Refining a minibinder against an Erythrobacteraceae acetyltransferase

The starting design is a helical minibinder of 73 residues, set against an acetyltransferase from Erythrobacteraceae. The target sequence may cover just one domain of the enzyme.

Target: MNVKARIRRFVMQRYWKMDIHPSARIANTAYIDRTWPGGIHIGAGAIVDEEASVLTHDMTRGIYLDTHVGEGSYLGIRAIVMPGITIGKHCHILAGAVVTRDVADGQRVAGNPAKVVNAPKLDHEIAAI

Starting design: QHHLSERQKRRDYQRAARNDPKINRQTKRTVRKLIRNFKKGNYKEADKDIKKLAMLAKKYGYKSVDIILIQFL

Folding the sequences together gives this model.
């Protein structure tokens, strides 16, 4: 992880006080909602890919909610996790998915709104990306 | 439907990530100071540099310290 990415993590953890495990990988272009940073929870080995969003502020209702990205889970390019959602462990949120409901451990979801999908032949080990 | 202000923040963040707008010389110097202090383990000074970047973001209309850091080369 380059120095810029390490400093961004330092800012998230020290300045914004987000609950982000040190082993989590967050792309530079990912939007981690700092409107209420206390609601950010990103587990060990989680990957938040380019232009993905993890949201904690429901401006329509005017409330702040805890949002969780579980250990080892992968948020694909441009995926959106809505405020208050819990993504379980080892989930795969496919590119462009808009997650509006909790995702159980090990599930793959796609679409807007995101729904559980069958495991395609490309499933699975892309979490290393 | 989600808030227009959330979509605006997201679009601004993504635009900054493509390196479209430039940050000014004073702000760039402060980012370099932050990087130097961080590399040396001077985290107390790095915290001060981050607070200065937040102030400069407000002064010059950058959306956040994060937007500044994304654009720094």
């Amino acid at each position: 992880m380059n120095v810029k990415a390490r400093i961004r993590r330092f800012v998230m953890q020290r300045y914004w006080k987000m609950d982000i495990h040190p082993s989590a990988r967050i792309a530079n272009t990912a939007y981690i909602d700092r409107t209420w940073p206390g609601g950010i929870h990103i587990g060990a080995g989680a990957i938040v890919d380019e232009e993905a969003s993890v949201l904690t502020h429901d401006m329509t209702r005017g409330i702040y909610l805890d949002t969780h990205v579980g250990e080892g889970s992968y948020l694909g390019i441009r995926a959106i996790v809505m405020p208050g959602i819990t993504i379980g462990k080892h989930c795969h949120i496919l590119a462009g998915a808009v997650v509006t409901r909790d995702v159980a451990d090990g599930q793959r979801v796609a679409g807007n709104p995101a729904k559980v999908v069958n495991a395609p032949k490309l499933d699975h080990e892309i979490a290393a990306i | 439907q989600h808030h227009l202000s959330e979509r605006q923040k997201r679009r601004d963040y993504q635009r900054a990530a493509r390196n479209d707008p430039k940050i000014n010389r004073q702000t760039k110097r402060t980012v370099r100071k932050l990087i130097r202090n961080f590399k040396k383990g001077n985290y107390k000074e790095a915290d001060k540099d981050i607070k200065k970047l937040a102030m400069l973001a407000k002064k010059y209309g950058y959306k956040s310290v994060d937007i500044i850091l994304i654009q720094f080369l």

The binder lies along a helical stretch near the target's N-terminus. From its second helix, Leu34, Phe38 and Lys39 cover the target's Val3, Arg6, Ile7 and Phe10. From its third, Tyr43, Ile50 and Ala54 meet the target's Phe10, Val11 and Tyr15. Further along the binder, Ser64 and Asp66 make polar contacts around the target's Trp16 and Arg34, and Leu69 rests against the target's Val11.

All structures and effects here come from computer prediction, and real binding may differ. Each candidate is built from the running best and compared with it, beginning with the starting design.

According to the model, L34A appears to compromise binding severely. Leu34, in the binder's second helix, lies against the target's Ile7, and with alanine there the complex cannot be modelled with confidence. A lone methyl group probably cannot span the gap that leucine fills. The starting design remains the running best.

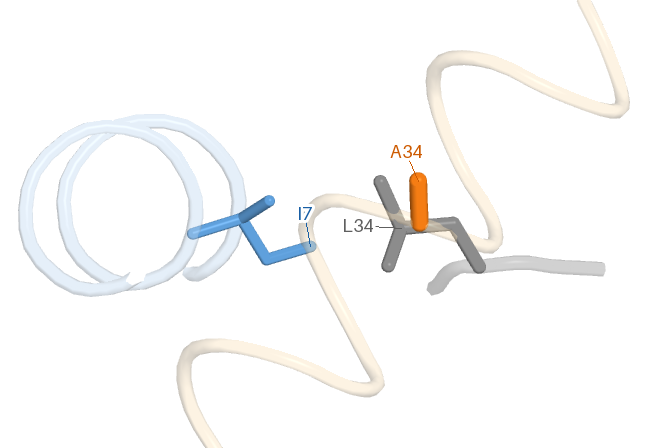
L34A near the target's Ile7, with the variant laid onto the earlier pose, the old side chain in gray, the new one in orange and target residues in blue. Each close-up shows one of several predicted models, with close polar atoms joined by dashes; only those that persist from model to model count as bonds in the text.

If the binder takes on H3D/E6F, its predicted engagement with the target will likely be preserved. Neither His3, in the binder's opening loop, nor Glu6, in its first helix, has a steady partner. Asp3 now meets the target's Met59, and Phe6 its Tyr31 and Leu55. New contacts evidently need not bring a benefit, and the pair is left behind.

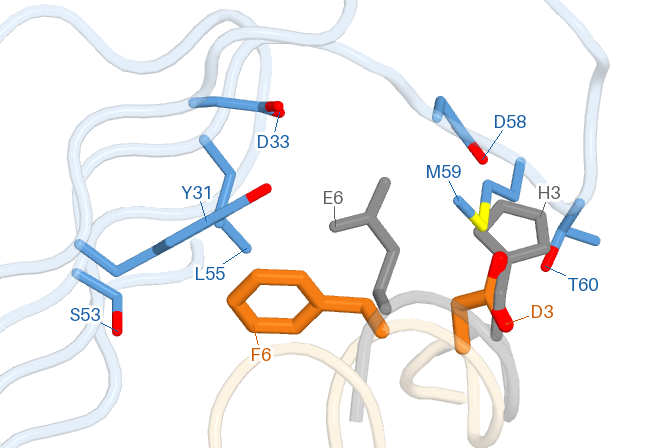
H3D/E6F with target residues including Tyr31, Leu55 and Met59.

Consider D66I, which tends to worsen modelled binding. Asp66, in the binder's fourth helix, forms a hydrogen bond to the target's Trp16 and a salt bridge with its Arg34. An isoleucine side chain can make neither, which may be why the candidate has no reliable placement on the target. Asp66 stays.

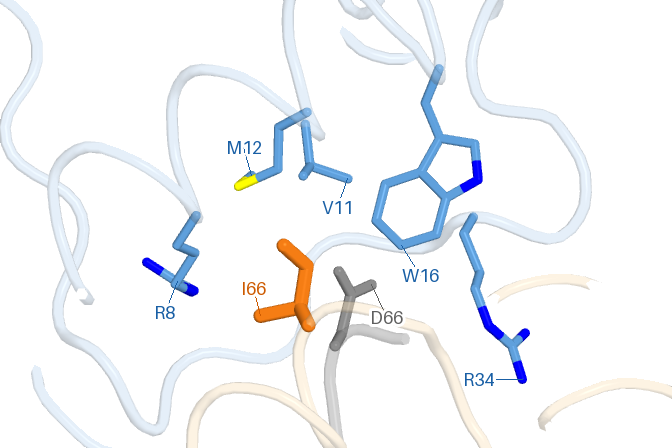
D66I with target residues including Val11, Trp16 and Arg34.

E6L in the binder is expected to leave affinity for the target intact. Where glutamate has no lasting contact, leucine only grazes the target's Tyr31. This part of the first helix seems peripheral, and the replacement is not kept.

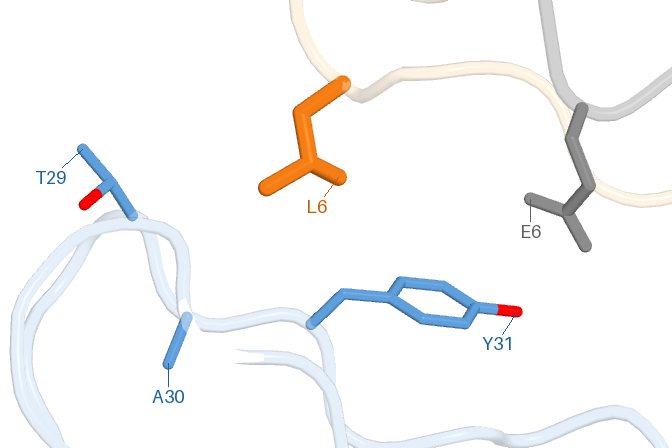
E6L near the target's Thr29, Ala30 and Tyr31, with the old binder laid onto the new pose.

In the predictions, D66S appears to weaken binding sharply. Serine is polar, but it is shorter than aspartate and has no charge to offer the target's Arg34, and no dependable complex emerges. Together with the isoleucine result, this suggests that the binder needs the carboxylate at position 66. The running best is unchanged.

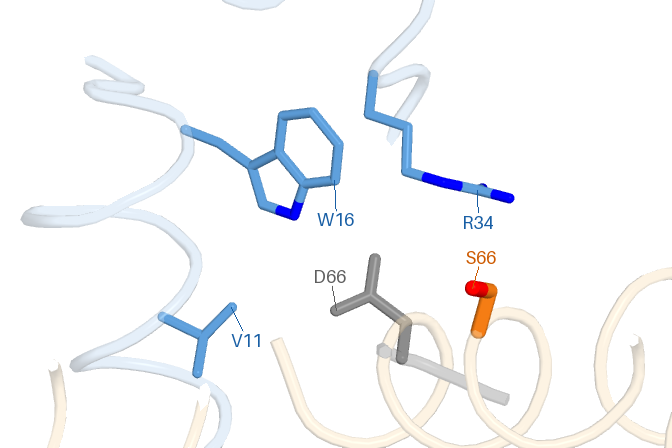
D66S near the target's Val11, Trp16 and Arg34, with the variant laid onto the earlier pose.

With I35V, the binder's predicted engagement with the target is enhanced. Ile35, in the second helix, only brushes the target's Ile7, whereas the smaller valine settles against it. The binder shifts position, and its Asp66 gains close packing with the target's Trp16. Removing one methyl group may let the whole surface seat better. This candidate becomes the running best.

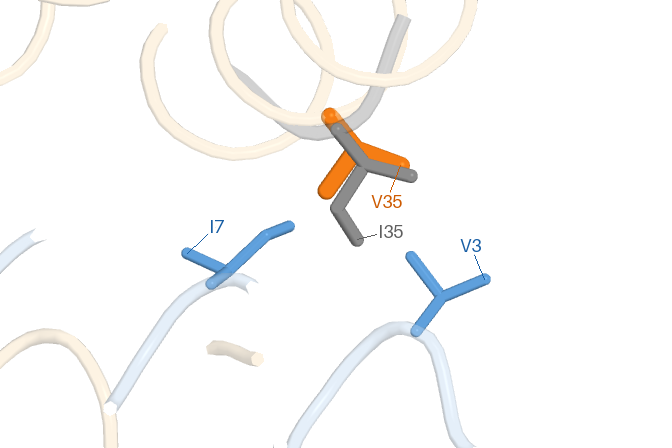
I35V with the target's Val3 and Ile7.

Take Y43D/I50L, which tends to worsen computed binding greatly. In the binder's third helix, Tyr43 lies against the target's Phe10, and Ile50 against its Phe10, Val11 and Tyr15. The candidate cannot be placed with confidence. One replacement puts a charge beside an aromatic ring and the other reshapes a central hydrophobic side chain, but this pair cannot show which is responsible. Both are dropped.

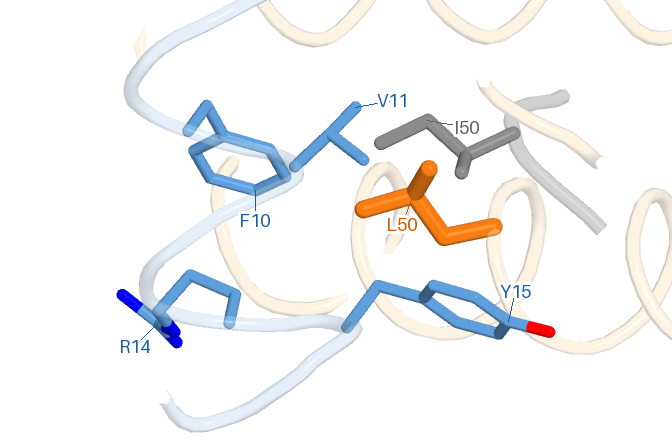
I50L with the target's Phe10, Val11, Arg14 and Tyr15.

F38M in the binder is expected to leave affinity about where it is. Methionine covers the same target residues as phenylalanine, Arg6, Ile7 and Phe10, and a hydrogen bond involving the backbone forms with Arg6. The binder's Asp47 gains contact with the target's Phe10, and its Leu69 takes over from Val35 against the target's Ile7. A flexible hydrophobic chain seems able to stand in for the ring, but without a clear gain the running best keeps Phe38.

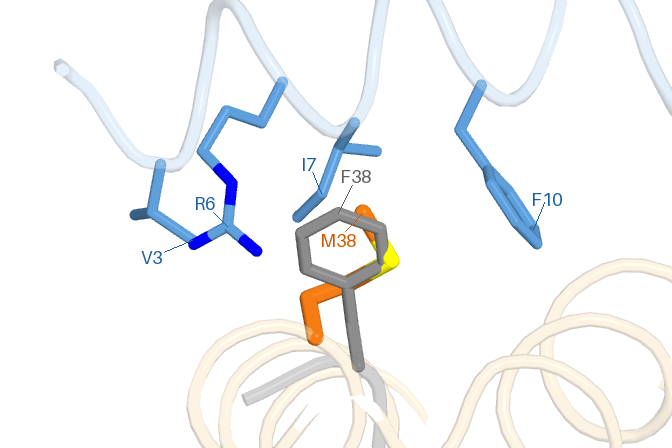
F38M with the target's Val3, Arg6, Ile7 and Phe10.

By the model's account, A54G appears to compromise binding. Ala54, in the binder's third helix, touches the target's Tyr15, and glycine loses that contact. At the target's Phe10, the binder's Ala46 slips away as Asp47 moves in. The missing methyl group and glycine's tendency to loosen helices could both contribute, and Ala54 is retained.

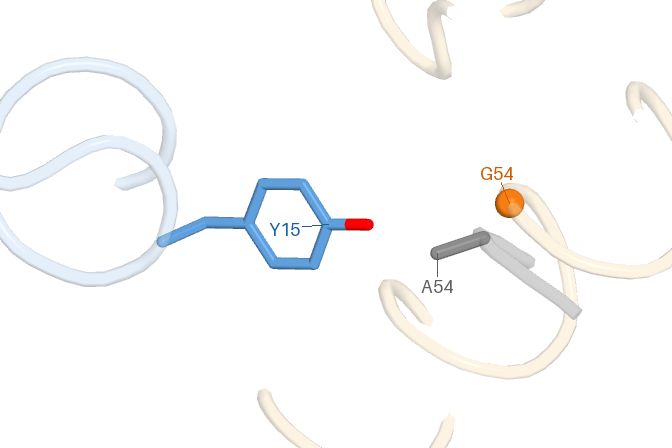
A54G with the target's Tyr15.

If the binder takes on F38Q, its modelled engagement will likely be badly impaired. The ring's contacts with the target's Arg6, Ile7 and Phe10 give way to an uncertain pose. Glutamine is close to methionine in size but ends in a polar amide, so the contrast suggests that this site needs hydrophobic character more than a ring. The candidate is set aside.

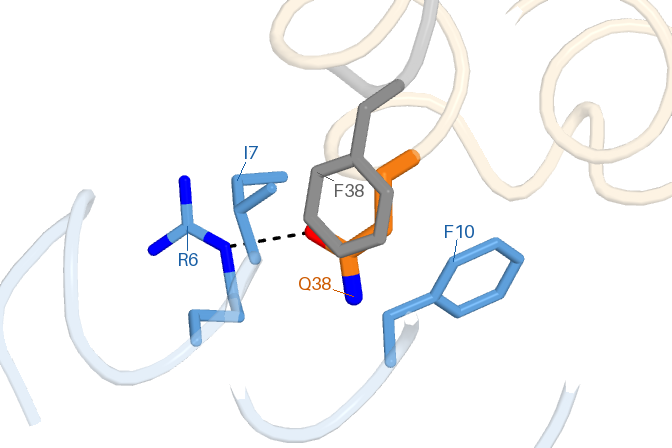
F38Q with the target's Arg6, Ile7 and Phe10.

Consider S64D, which tends to improve predicted binding. Ser64, in the loop before the binder's fourth helix, hydrogen bonds to the target's Arg34. Aspartate makes a salt bridge instead and also nestles against the target's Trp16. The arginine now has two acidic partners on the binder, Asp64 and Asp66, which plausibly explains the gain. The new running best carries I35V/S64D.

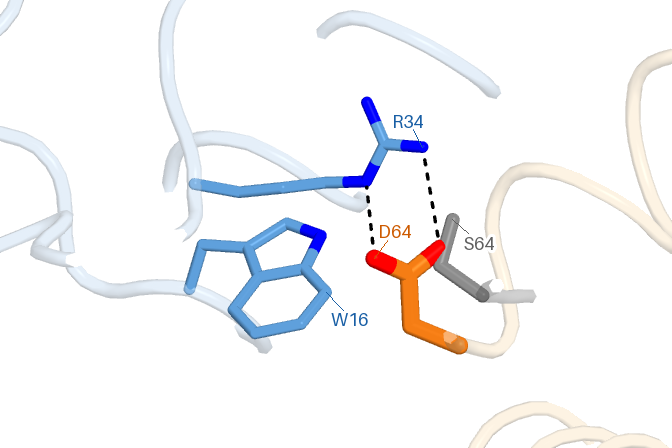
S64D with the target's Trp16 and Arg34.

D47K/D66S in the binder is expected to lower affinity steeply. Asp47, in the third helix, has a salt bridge with the target's Arg14, while Asp66 holds its Trp16 and Arg34. With both acids gone, the model finds no convincing arrangement. Lysine could repel Arg14, but D66S alone was already very damaging in the starting design, so the effect of D47K is unknown. Neither is adopted.

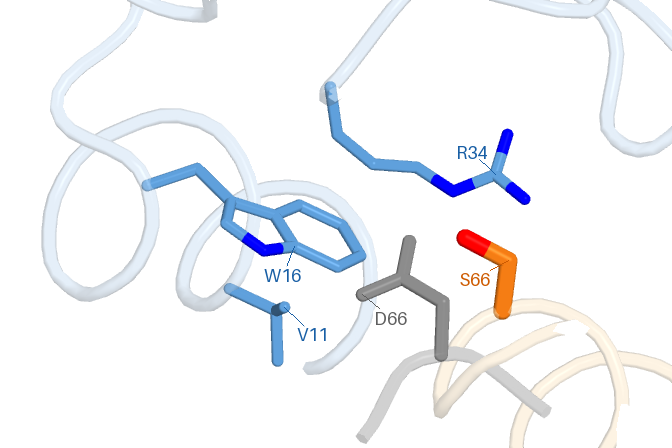
D66S with the target's Val11, Trp16 and Arg34.

As computed, K51M appears to be neutral. Lys51, in the binder's third helix, skims the target's Tyr15, and methionine makes fuller contact with the ring. Meanwhile the binder's Lys63 comes near the target's Arg34, a meeting of like charges that might offset the added packing. The running best keeps Lys51.

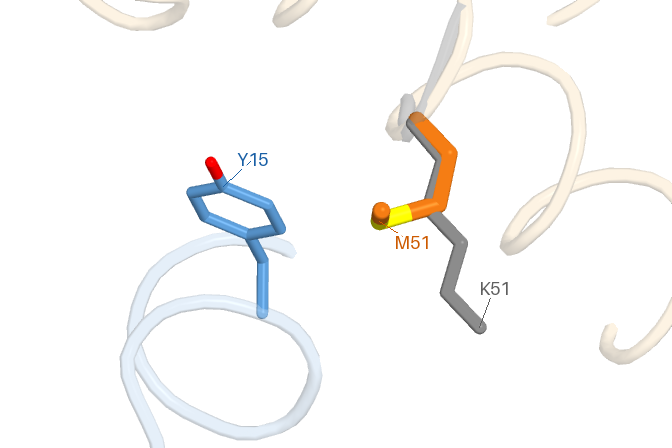
K51M with the target's Tyr15.

Given I50L alone, the binder's predicted engagement is greatly impaired. Leucine reaches the same target residues as isoleucine, Phe10, Val11 and Tyr15, so the contacts do not explain the loss. Shape may matter, since isoleucine branches next to the backbone and leucine one carbon further out. This replacement could by itself account for the Y43D/I50L result, leaving the effect of Y43D open. Ile50 stays.

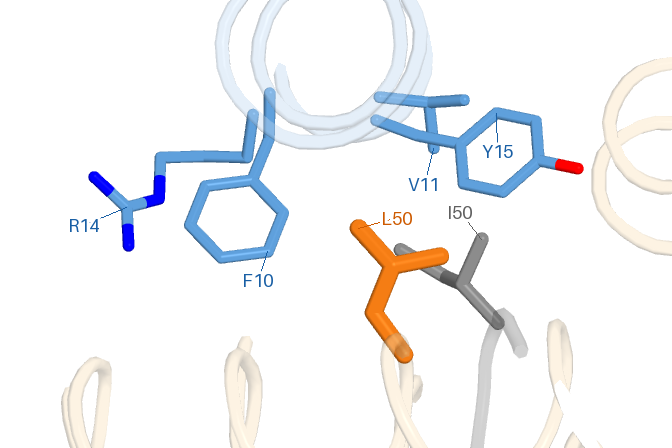
I50L with the target's Phe10, Val11, Arg14 and Tyr15.

Take D64E, which tends to worsen modelled binding a great deal. Glutamate keeps the salt bridge with the target's Arg34 but loses contact with its Trp16, and the binder's Asp66 loses its hydrogen bond to that tryptophan. New contacts from the binder's Glu6, Val65 and Leu73 to the target's Arg34, Trp16 and Lys4, respectively, do not compensate. The extra methylene probably disturbs a closely fitted polar cluster, and Asp64 is retained.

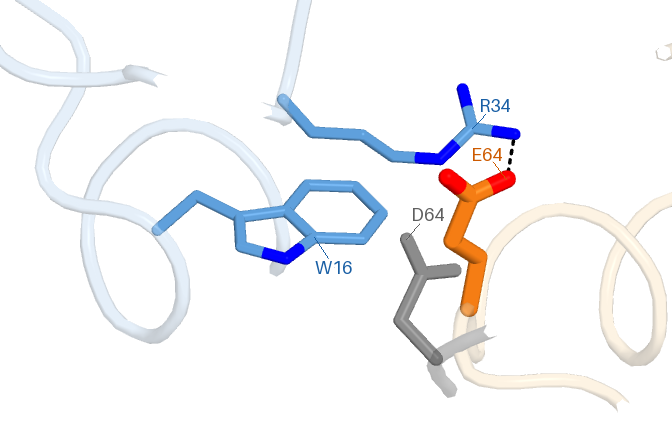
D64E with the target's Trp16 and Arg34.

I70Y in the binder is expected to lower affinity for the target. Ile70, in the fourth helix, makes only glancing contact with the target's Arg8, and tyrosine adds an equally faint touch on its Asn28. The bulkier ring finds no firm partner, though the contacts give no clear reason for the decline. It is not carried forward.

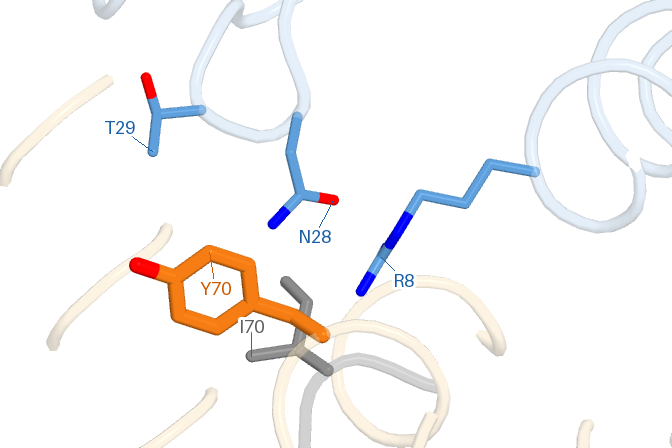
I70Y with the target's Arg8, Asn28 and Thr29.

The model indicates that L69A compromises binding heavily. Leu69, in the binder's fourth helix, leans on the target's Val11, while alanine has no steady contact. The hydrogen bond from the binder's Asp66 to the target's Trp16 also disappears, suggesting that leucine helps hold this helix where its polar neighbor can work. The running best is unchanged.

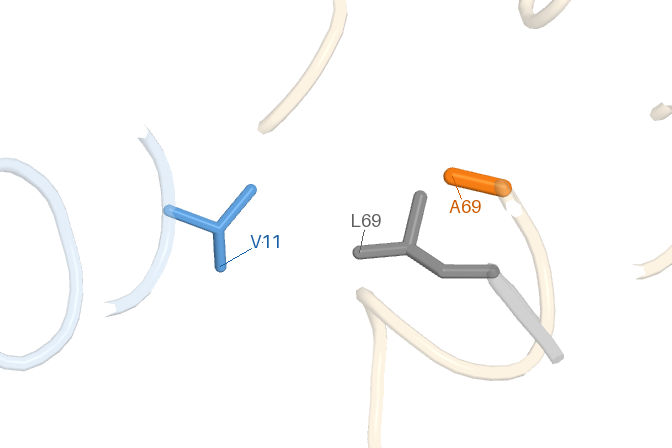
L69A with the target's Val11.

If the binder takes on F38M/I50V, its predicted engagement will likely be enhanced. Met38 keeps the contacts with the target's Arg6, Ile7 and Phe10 and again adds a backbone hydrogen bond with Arg6. Val50 still meets the target's Phe10, Val11 and Tyr15, and shares isoleucine's branching next to the backbone. The binder's Leu69 replaces Val35 against the target's Ile7, and its Lys63 approaches the like-charged target Arg34. F38M was neutral in an earlier design and I50V is untested alone, so the credit goes to the pair, which joins the running best.

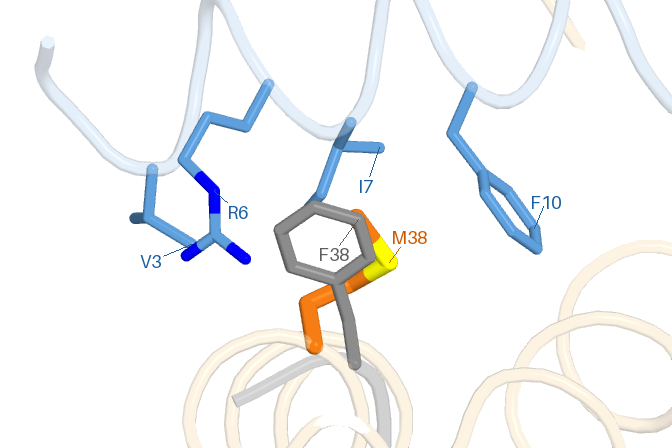
F38M with the target's Val3, Arg6, Ile7 and Phe10.

Consider A46L, which tends to worsen computed binding drastically. Ala46, in the binder's third helix, sits against the target's Phe10, and with leucine there the model cannot settle on a trustworthy complex. The space beside the ring is probably too tight for the larger side chain. Ala46 stays.

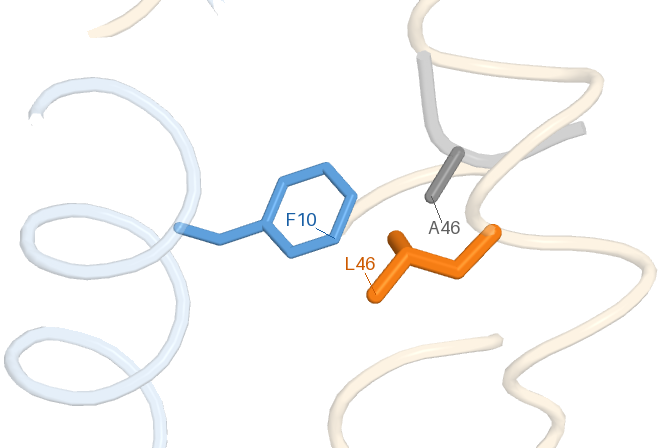
A46L with the target's Phe10.

The best design overall carries I35V/F38M/I50V/S64D. It is predicted to bind far better than the starting design, and its interface is modelled with confidence.

Final design: QHHLSERQKRRDYQRAARNDPKINRQTKRTVRKLVRNMKKGNYKEADKDVKKLAMLAKKYGYKDVDIILIQFL

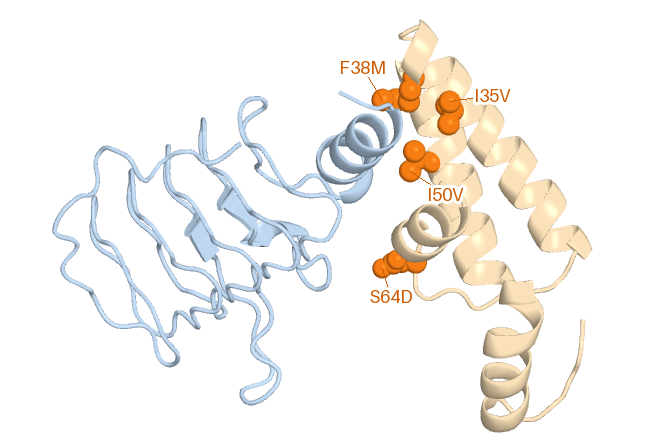
The whole final complex, with the target in pale blue, the binder in pale orange and the side chains that differ from the start as orange spheres.

For this target, the predictions favor a closely fitted hydrophobic surface over its Val3, Ile7, Phe10, Val11 and Tyr15. On the binder, that means leucine at 34 and 69, valine at 35, and methionine or phenylalanine at 38. Position 50 suits a side chain branched next to the backbone, with valine alongside Met38 the best combination seen, and alanine suits 46 and 54. The binder's Tyr43 against the target's Phe10, and its Asp47 paired with the target's Arg14, belong to the final interface, though neither is tested alone.

At the target's Trp16 and Arg34, the predictions favor aspartates at binder positions 64 and 66, where length appears to matter at 64 and charge at 66. They disfavor trimming the binder's Leu34, Leu69 or Ala54, enlarging Ala46 or Ile70, placing a polar amide at 38 or leucine at 50, lengthening Asp64, and removing the acid at 66. Extra contacts from binder positions 3, 6 and 51 bring no clear predicted gain.